A binder at this site had to solve a problem of mixed chemistry. The surface set nonpolar side chains, which benefit from burial, among charges and exposed backbone groups, which need new partners when they lose their water. The target was methylated-DNA--[protein]-cysteine S-methyltransferase, a DNA repair protein, from the Terrabacteria group, and the binder was a nanobody. All structures and binding effects here were computed, and only experiments could confirm them.

Target sequence: MPPTDERIRYATTRTTLGQLLVACSDAGICAVSLGNNDAELLAGLKSRFPRAQIEPANSAMEFPVEAIATIVEEPASARPDTLSLDMRGTPFQLSVWSALTEIEPGTTITYGELARRVGRPTAVRAVARACGANPVGVLVPCHRVIGADGSLTGYASGVERKAALLEREGVR

Starting nanobody, numbered sequentially along the chain: QVQLVESGGGLVQPRGSLRLSCAASGFAYNIPAMSWYRQAPGKEREMVSTILFDGGETNYSDSVKGRFTISRDNAKNTVYLHMNSLKPEDTAVYYCNALQFTLGPWGQGTQVTVSS

The two are predicted to dock like this:
């Protein structure tokens, strides 16, 4: 049995859009998910980090779960300079996720516009797949990207949660 | 606190070459990758290239693929953009960024001007 390479701590809290899980490595926030219950969310976390030792956080005071819950409930209250991310992916995925962070609350762009911003204007399907693979939902706002026809597709926590987040940001 | 400083820009002839540097300081930065972006007058800032901190895997925008090469020196926390076969369309302010939501603002960038 190989030894674990890393320790990931997590915490959960309830929001009006369901349970919120936030996970951190030593380097920062590595997962944020909304879902139906803690067991579902933890299973997803374990699937994403199959070699890590995953354990609940001991101190909610130092853990950012409530700060992120506030963003879910009131997106205009975000504090972007206080949270560090540990996102892991291919260089293409990371370029897409970085471009997502530039999309202001209350606005949307299309997958085609996002593809242009990442320098790959013909790679719309690949960009959409990268958005769906976003491990840090809410903070990295893949919910702000929509189809050219206005359709809401490709959100890991479900289309209904994507619609609700956009409504809270004043989109519609 | 991580700080990113771009350098190496300048005026260059078409088909010329230039090397940009992006030096990061701050030991405990949570950066999975470093990227170069550029912004031409009147245009949106666009991605140019990304390199992973671990393993060195790279990605390039279509407009620079084959002409630009991104590289890194992990010992110096520095990323380079080697620009060859420069065109007037490459004229822009070039910025580097560590792909991190909380790193703070972009640097001042470094101007690259390709004369006609």
């Amino acid at each position: 049995m190989p030894p674990t390479d890393e320790r990931i701590r997590y915490a959960t809290t309830r929001t009006t859009l369901g349970q919120l899980l936030v996970a951190c490595s030593d380097a920062g926030i590595c997962a944020v998910s909304l879902g139906n219950n803690d067991a579902e969310l933890l299973a997803g976390l374990k699937s994403r980090f199959p070699r890590a030792q995953i354990e609940p956080a001991n101190s909610a005071m130092e853990f950012p779960v409530e700060a992120i819950a506030t963003i879910v409930e009131e997106p205009a209250s975000a504090r972007p300079d206080t949270l560090s991310l540990d996102m892991r992916g291919t260089p293409f995925q990371l370029s897409v996720w970085s471009a997502l962070t530039e999309i202001e609350p209350g606005t949307t762009i299309t997958y085609g516009e996002l593809a242009r911003r990442v320098g790959r204007p013909t790679a719309v399907r690949a960009v959409a797949r990268a958005c769906g693979a976003n491990p840090v939902g809410v903070l990295v706002p893949c919910h702000r990207v929509i189809g050219a026809d206005g359709s809401l597709t490709g959100y890991a926590s479900g289309v209904e949660r994507k619609a609700a987040l956009l409504e809270r940001e004043g989109v519609r | 606190q991580v700080q990113l400083v771009e350098s190496g820009g300048g005026l260059v002839q078409p088909r010329g070459s230039l090397r940009l540097s992006c030096a990061a300081s701050g030991f405990a930065y949570n950066i999975p990758a470093m990227s170069w972006y550029r912004q031409a007058p009147g245009k949106e800032r666009e991605m140019v290239s990304t390199i992973l901190f671990d393993g060195g895997e790279t990605n390039y925008s279509d407009s620079v693929k084959g002409r630009f090469t991104i590289s890194r020196d992990n010992a110096k926390n520095t990323v380079y953009l080697h620009m060859n076969s420069l065109k007037p369309e490459d004229t822009a302010v070039y910025y580097c960024n560590a792909l991190q939501f909380t790193l703070g603002p972009w640097g001042q960038g470094t101007q690259v001007t390709v004369s006609s």

At the start, the binder's CDR2 gathered around target Pro91, while CDR3 lay against target Leu85, Leu94 and Ser98. The framework contributed too, with salt bridges from Arg45 to target Glu102 and from Dsp62's carboxylate to target Arg120. Each candidate was built from, and compared with, the best design so far, called the reference.

## Candidate 1: Thr102Val

Thr102Val, in CDR3, greatly increased predicted affinity. The threonine had only grazed target Asp81 and Leu83, and the valine held no consistent contact, but binder Gln100 gained a backbone-to-backbone hydrogen bond with target Leu85. Replacing a hydroxyl with a methyl may therefore have helped indirectly, by changing how the loop settled. The edit was carried forward.

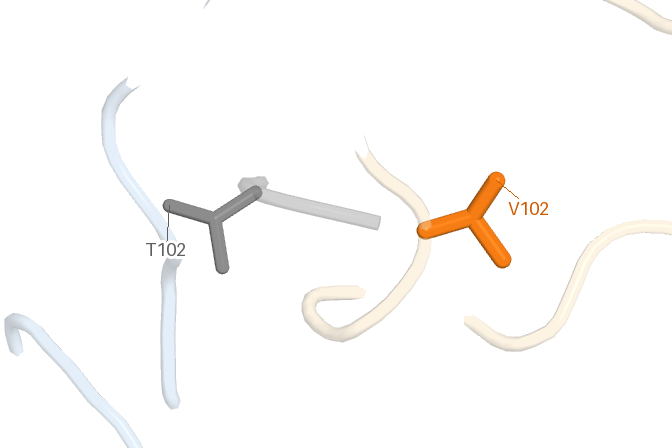
Thr102Val, with the old side chain in gray overlaid on the new pose and the new one in orange; target residues, blue in other close-ups, are too distant to appear. Only one of the repeated predictions is pictured each time, with dashes for its possible hydrogen bonds; the text counts only contacts that most of the models share.

## Candidate 2: Glu57Arg

With Glu57Arg in CDR2, predicted affinity decreased. Both side chains rested against target Pro91, so the contacts did not explain the loss, although reversing a charge could have altered the local electrostatics. The reference kept glutamate.

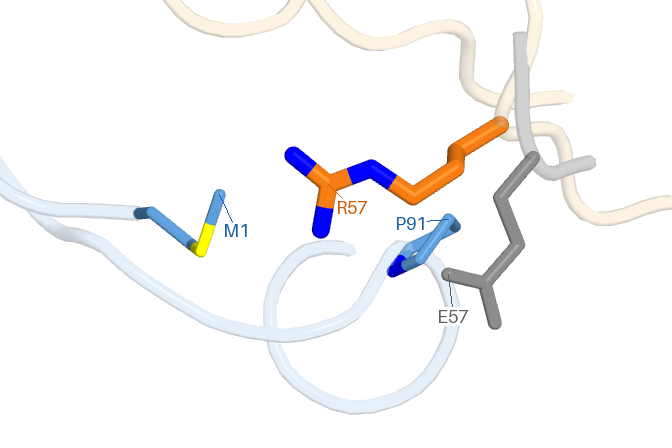
Glu57Arg, shown with target Met1 and Pro91.

## Candidate 3: Phe101Gly

Phe101Gly made the nanobody less likely to bind, by the model. This CDR3 position had only marginal contact with target Leu85 before and after, but neighbouring binder Gln100 lost its backbone hydrogen bond to that leucine. Glycine allows many more backbone conformations, and it may have loosened the loop.

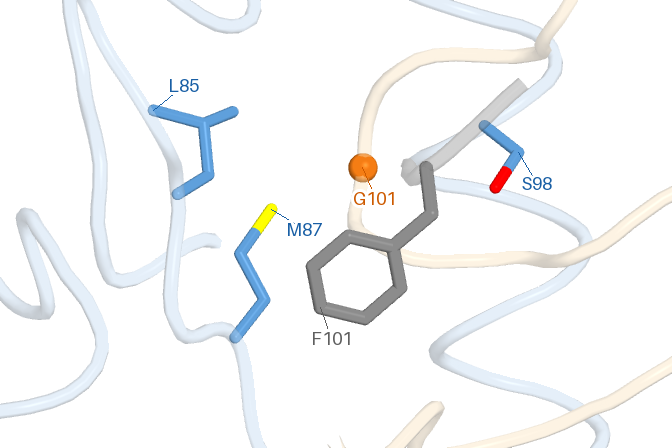
Phe101Gly near target Leu85, Met87 and Ser98, with the old binder overlaid on the new pose.

## Candidate 4: Gln100Tyr

The CDR3 edit Gln100Tyr sharply decreased predicted affinity. Glutamine's backbone hydrogen bond with target Leu85 gave way to glancing contacts with target Leu83, Ser84 and Leu85, and binder Leu99 lost its packing against target Leu94. Tyrosine has the same backbone groups as glutamine, so accommodating the ring probably moved them out of position.

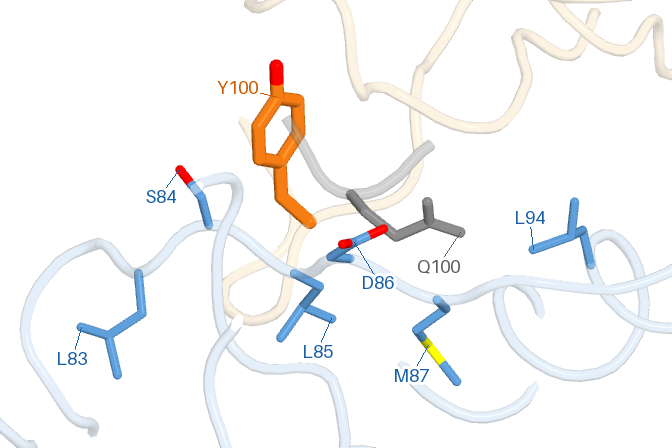
Gln100Tyr beside the target stretch from Leu83 to Met87, with Leu94.

## Candidate 5: Leu52Phe

After Leu52Phe in CDR2, the model judged binding far less likely. Leucine had sat against target Pro91, whereas the variant could not be placed reliably on the target. Aromatic rings often pair well with proline, but a larger, flatter group may not have fitted here. Without a dependable structure, that remained a guess.

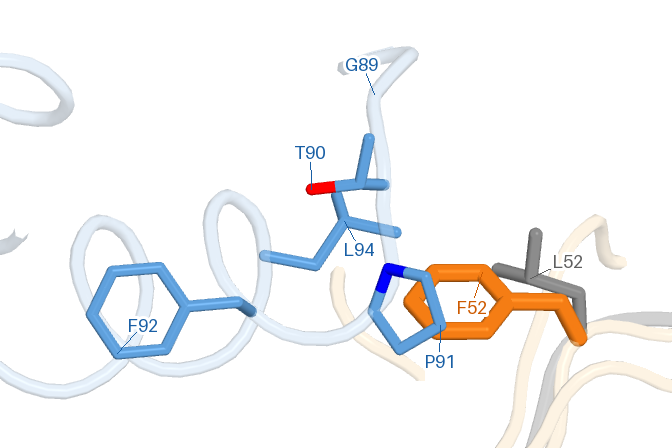
Leu52Phe overlaid on the reference pose, near target Gly89, Thr90, Pro91, Phe92 and Leu94.

## Candidate 6: Thr58Met

Thr58Met, also in CDR2, brought a large decrease in predicted affinity. Either residue merely skimmed target Pro91, leaving no explanation in the contacts. One possibility was that threonine, whose branched side chain favors an extended backbone, helped support its neighbours Glu57 and Asn59 in the binder.

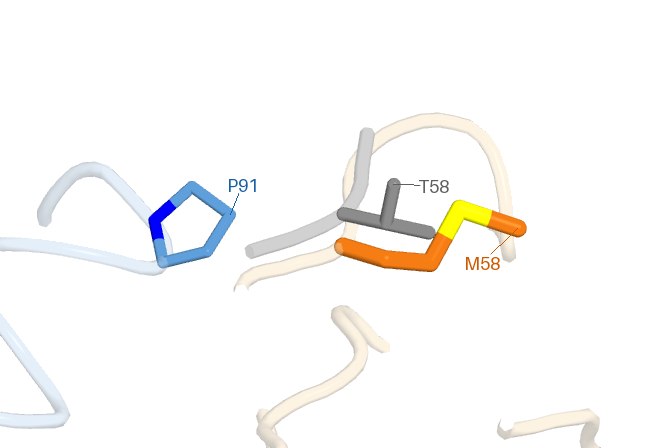
Thr58Met, shown with target Pro91.

## Candidate 7: Phe101Met

Predicted affinity decreased with Phe101Met. Methionine preserved both the nonpolar character of this CDR3 position and its faint contact with target Leu85. Hydrophobicity alone thus seemed insufficient, and the ring's shape may have mattered in a way the contacts did not reveal.

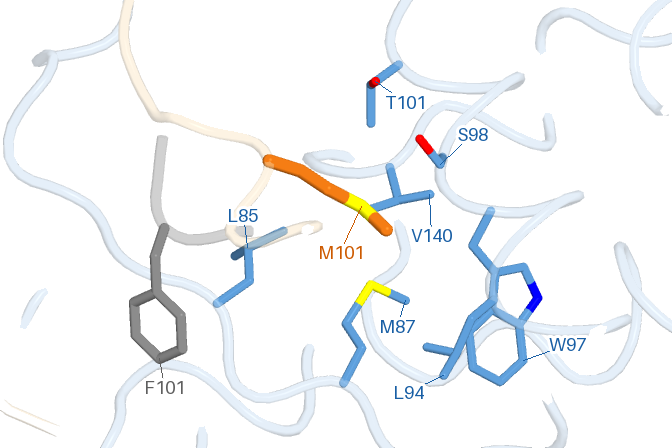
Phe101Met, with the old binder overlaid on the new pose, among target residues including Leu85, Met87, Leu94 and Trp97.

## Candidate 8: Pro32Trp

Pro32Trp, in CDR1, left the design less likely to bind, by the model. Proline had hardly reached target Met87, whereas tryptophan packed against target Asp86 and hydrogen-bonded to it. Binder Leu103 also gained contact with target Arg79. These additions were not enough, perhaps because losing proline's backbone constraint, or partly shielding a carboxylate from water, cost more than they returned.

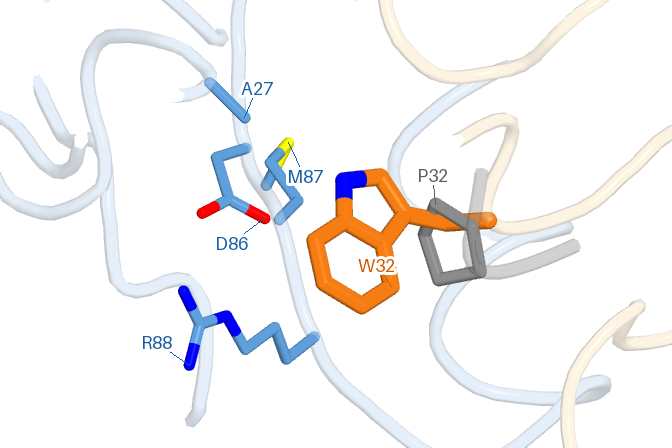
Pro32Trp with target Ala27, Asp86, Met87 and Arg88.

## Candidate 9: Leu52Tyr

Leu52Tyr decreased predicted affinity steeply. Where leucine had met target Pro91, no trustworthy bound arrangement emerged for tyrosine. Since phenylalanine had behaved alike, the shared aromatic bulk was a likelier cause than the hydroxyl.

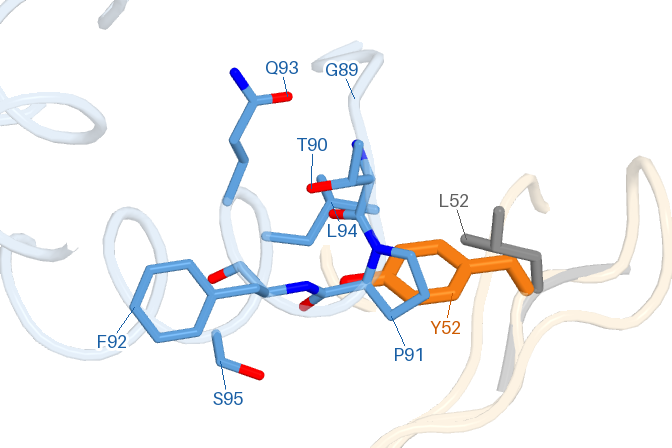
Leu52Tyr overlaid on the reference pose, beside the target stretch from Gly89 to Ser95.

## Candidate 10: Phe101Trp

With Phe101Trp, the model found binding less likely. The light contact with target Leu85 disappeared and tryptophan found no lasting partner, although binder Leu103 gained packing against target Pro80. Glycine, methionine and tryptophan had all fallen short of phenylalanine, suggesting that its particular size and shape suited the CDR3 loop.

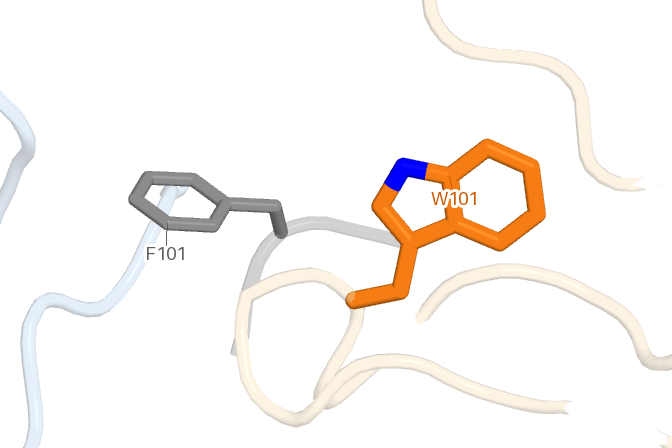
Phe101Trp, with the old binder overlaid on the new pose and no target residue near enough to draw.

## Candidate 11: Gln100His

A large decrease in predicted affinity followed Gln100His. Histidine only brushed target Leu85 and Asp86, and the backbone hydrogen bond to Leu85 was gone. New packing elsewhere, of binder Glu46 against target Arg117 and binder Leu103 against target Leu83, did not compensate. Even a small polar ring appeared to disturb the backbone pairing.

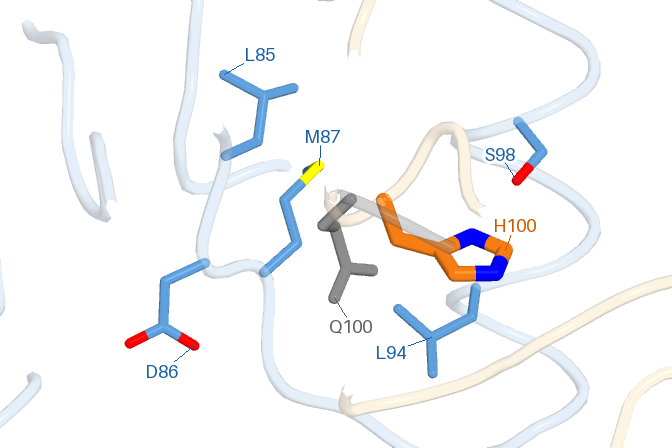
Gln100His with target Leu85, Asp86, Met87, Leu94 and Ser98.

## Candidate 12: Gln100Trp

Gln100Trp made binding much less likely, by the model. The backbone hydrogen bond with target Leu85 was again reduced to a passing contact. Tyrosine, histidine and tryptophan differ in size and polarity, yet all lost this bond, so the slim, flexible glutamine probably allowed an approach that rings hindered. The reference still carried only Thr102Val.

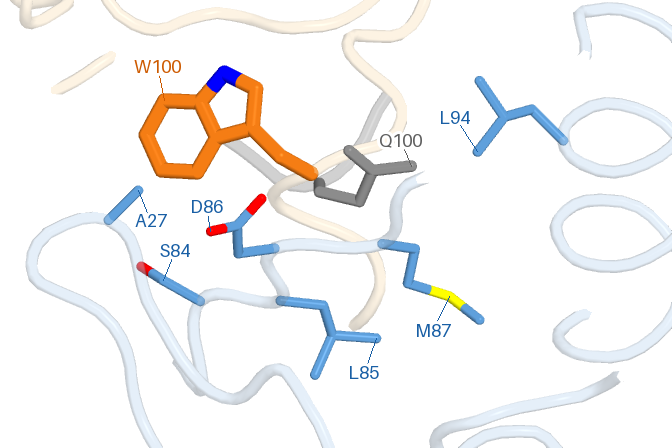
Gln100Trp among target residues including Ser84, Leu85, Asp86 and Met87.

## Candidate 13: Asn59His

For Asn59His, in CDR2, predicted affinity decreased greatly. In the reference, asparagine lay against target Pro91 and Phe92 and hydrogen-bonded to target Ser95. The histidine variant's position on the target was uncertain. Histidine can also donate and accept hydrogen bonds, but its ring may have been unable to match the compact amide's geometry at the start of this target helix.

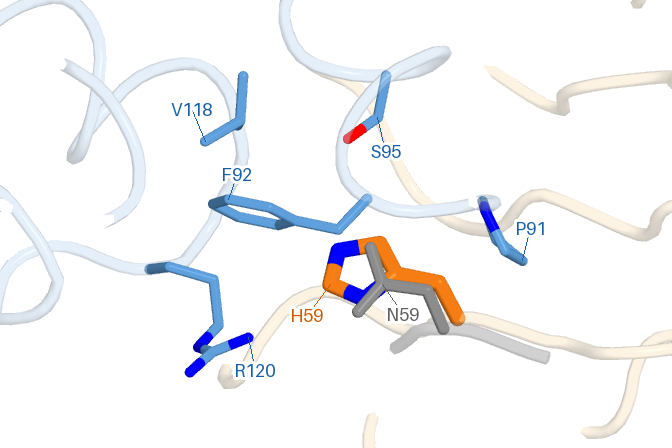
Asn59His with target Pro91, Phe92, Ser95, Val118 and Arg120.

## Candidate 14: Leu103Lys

With Leu103Lys in CDR3, predicted affinity increased. Leucine had lacked a consistent partner. Lysine formed a salt bridge with target Glu104, and met target Asp81 through both packing and a backbone-to-backbone hydrogen bond. A long, positively charged side chain plausibly suited these acidic loop residues better than a hydrocarbon did.

Nearby contacts shifted as well: binder Val102 gained packing against target Pro80, and binder Leu99 exchanged target Leu94 for Leu85. The benefit therefore could not be assigned to the salt bridge alone. Thr102Val/Leu103Lys became the reference.

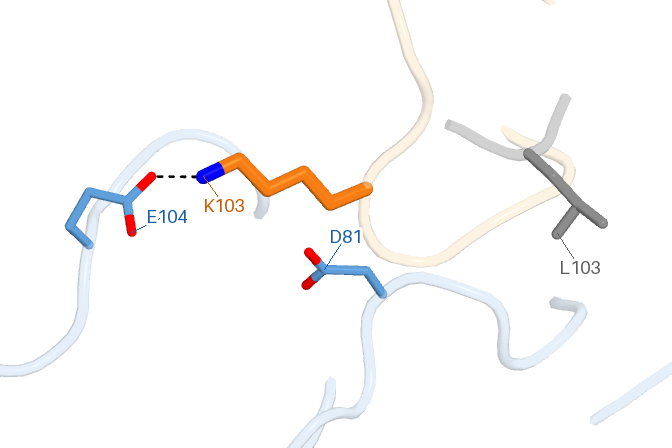
Leu103Lys with target Asp81 and Glu104, the old binder overlaid on the new pose.

## Candidate 15: Glu57Arg

On the new reference, Glu57Arg left predicted affinity essentially unchanged. Arginine leaned on target Pro91 as glutamate had, and binder Asn59 gained a hydrogen bond to target Ser95. The same edit had been unfavorable earlier, which suggested that its effect depended on the rest of the design. It was not kept.

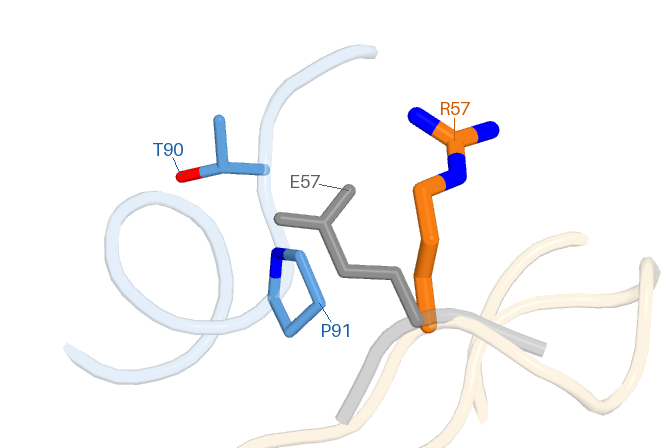
Glu57Arg beside target Thr90 and Pro91.

## Candidate 16: Leu99Tyr

Leu99Tyr, in CDR3, was about as likely to bind as the reference, by the model. Leucine had contacted target Leu85, Trp97 and Ser98, while tyrosine contacted target Leu94 and Ser98. The backbone of binder Val102 gained hydrogen bonds to target Thr101 and to the backbone of target Asp81. Gains and losses may have cancelled, and the reference kept leucine.

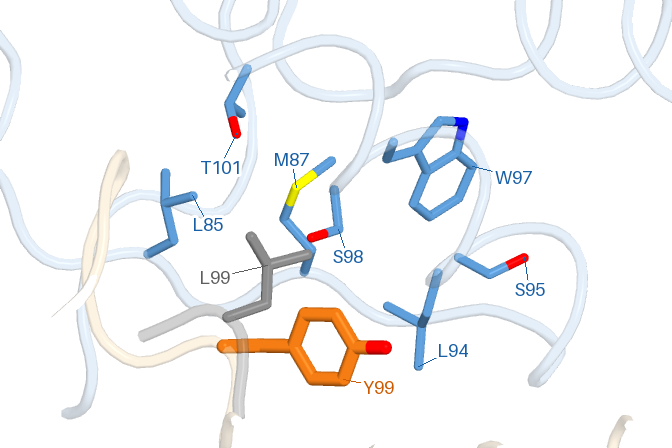
Leu99Tyr among target residues including Leu85, Leu94, Trp97 and Ser98.

## What the predictions favored

The best design overall was Thr102Val/Leu103Lys, with a confidently modelled interface and far higher predicted affinity than the start.

Final sequence: QVQLVESGGGLVQPRGSLRLSCAASGFAYNIPAMSWYRQAPGKEREMVSTILFDGGETNYSDSVKGRFTISRDNAKNTVYLHMNSLKPEDTAVYYCNALQFVKGPWGQGTQVTVSS

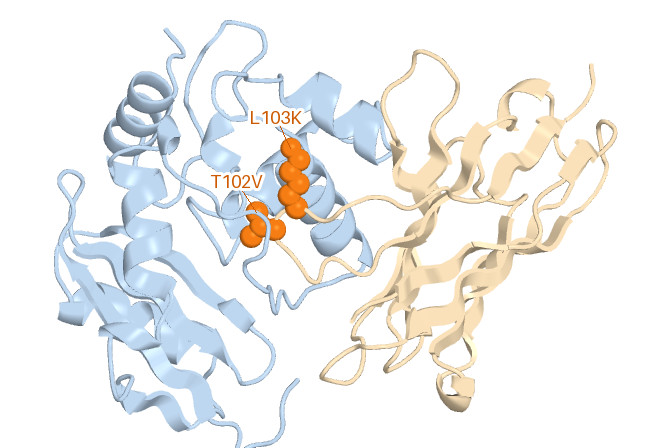
The final complex, with the target in pale blue, the binder in pale orange and the side chains of Val102 and Lys103 as orange spheres.

The predictions favored a CDR3 that paired its backbone with the target's loop. In the final model, binder Gln100, Val102 and Lys103 bonded in this way to target Leu85, Leu83 and Asp81, respectively. The preferred side chains were glutamine at 100, phenylalanine at 101, a small nonpolar group at 102 and a positive charge at 103, within reach of target Glu104. Val102, initially without a steady partner, now nestled against target Pro80, Leu83, Leu85 and Leu139.

Around target Pro91, the predictions favored the binder's aliphatic Leu52 and compact, polar Asn59, with threonine retained at 58. Binder positions 57 and 99 tolerated the alternatives tried in the final background. Framework Tyr37, Met47 and Asp62 maintained polar bonds to target Ser98, Arg117 and Arg120, respectively, although no edit tested them.

The changes most strongly disfavored were rings at binder positions 52, 59 and 100 and methionine at 58, followed by the replacements tried for Phe101 and Pro32. By the model, this target favored aligned backbones and complementary charge over added bulk.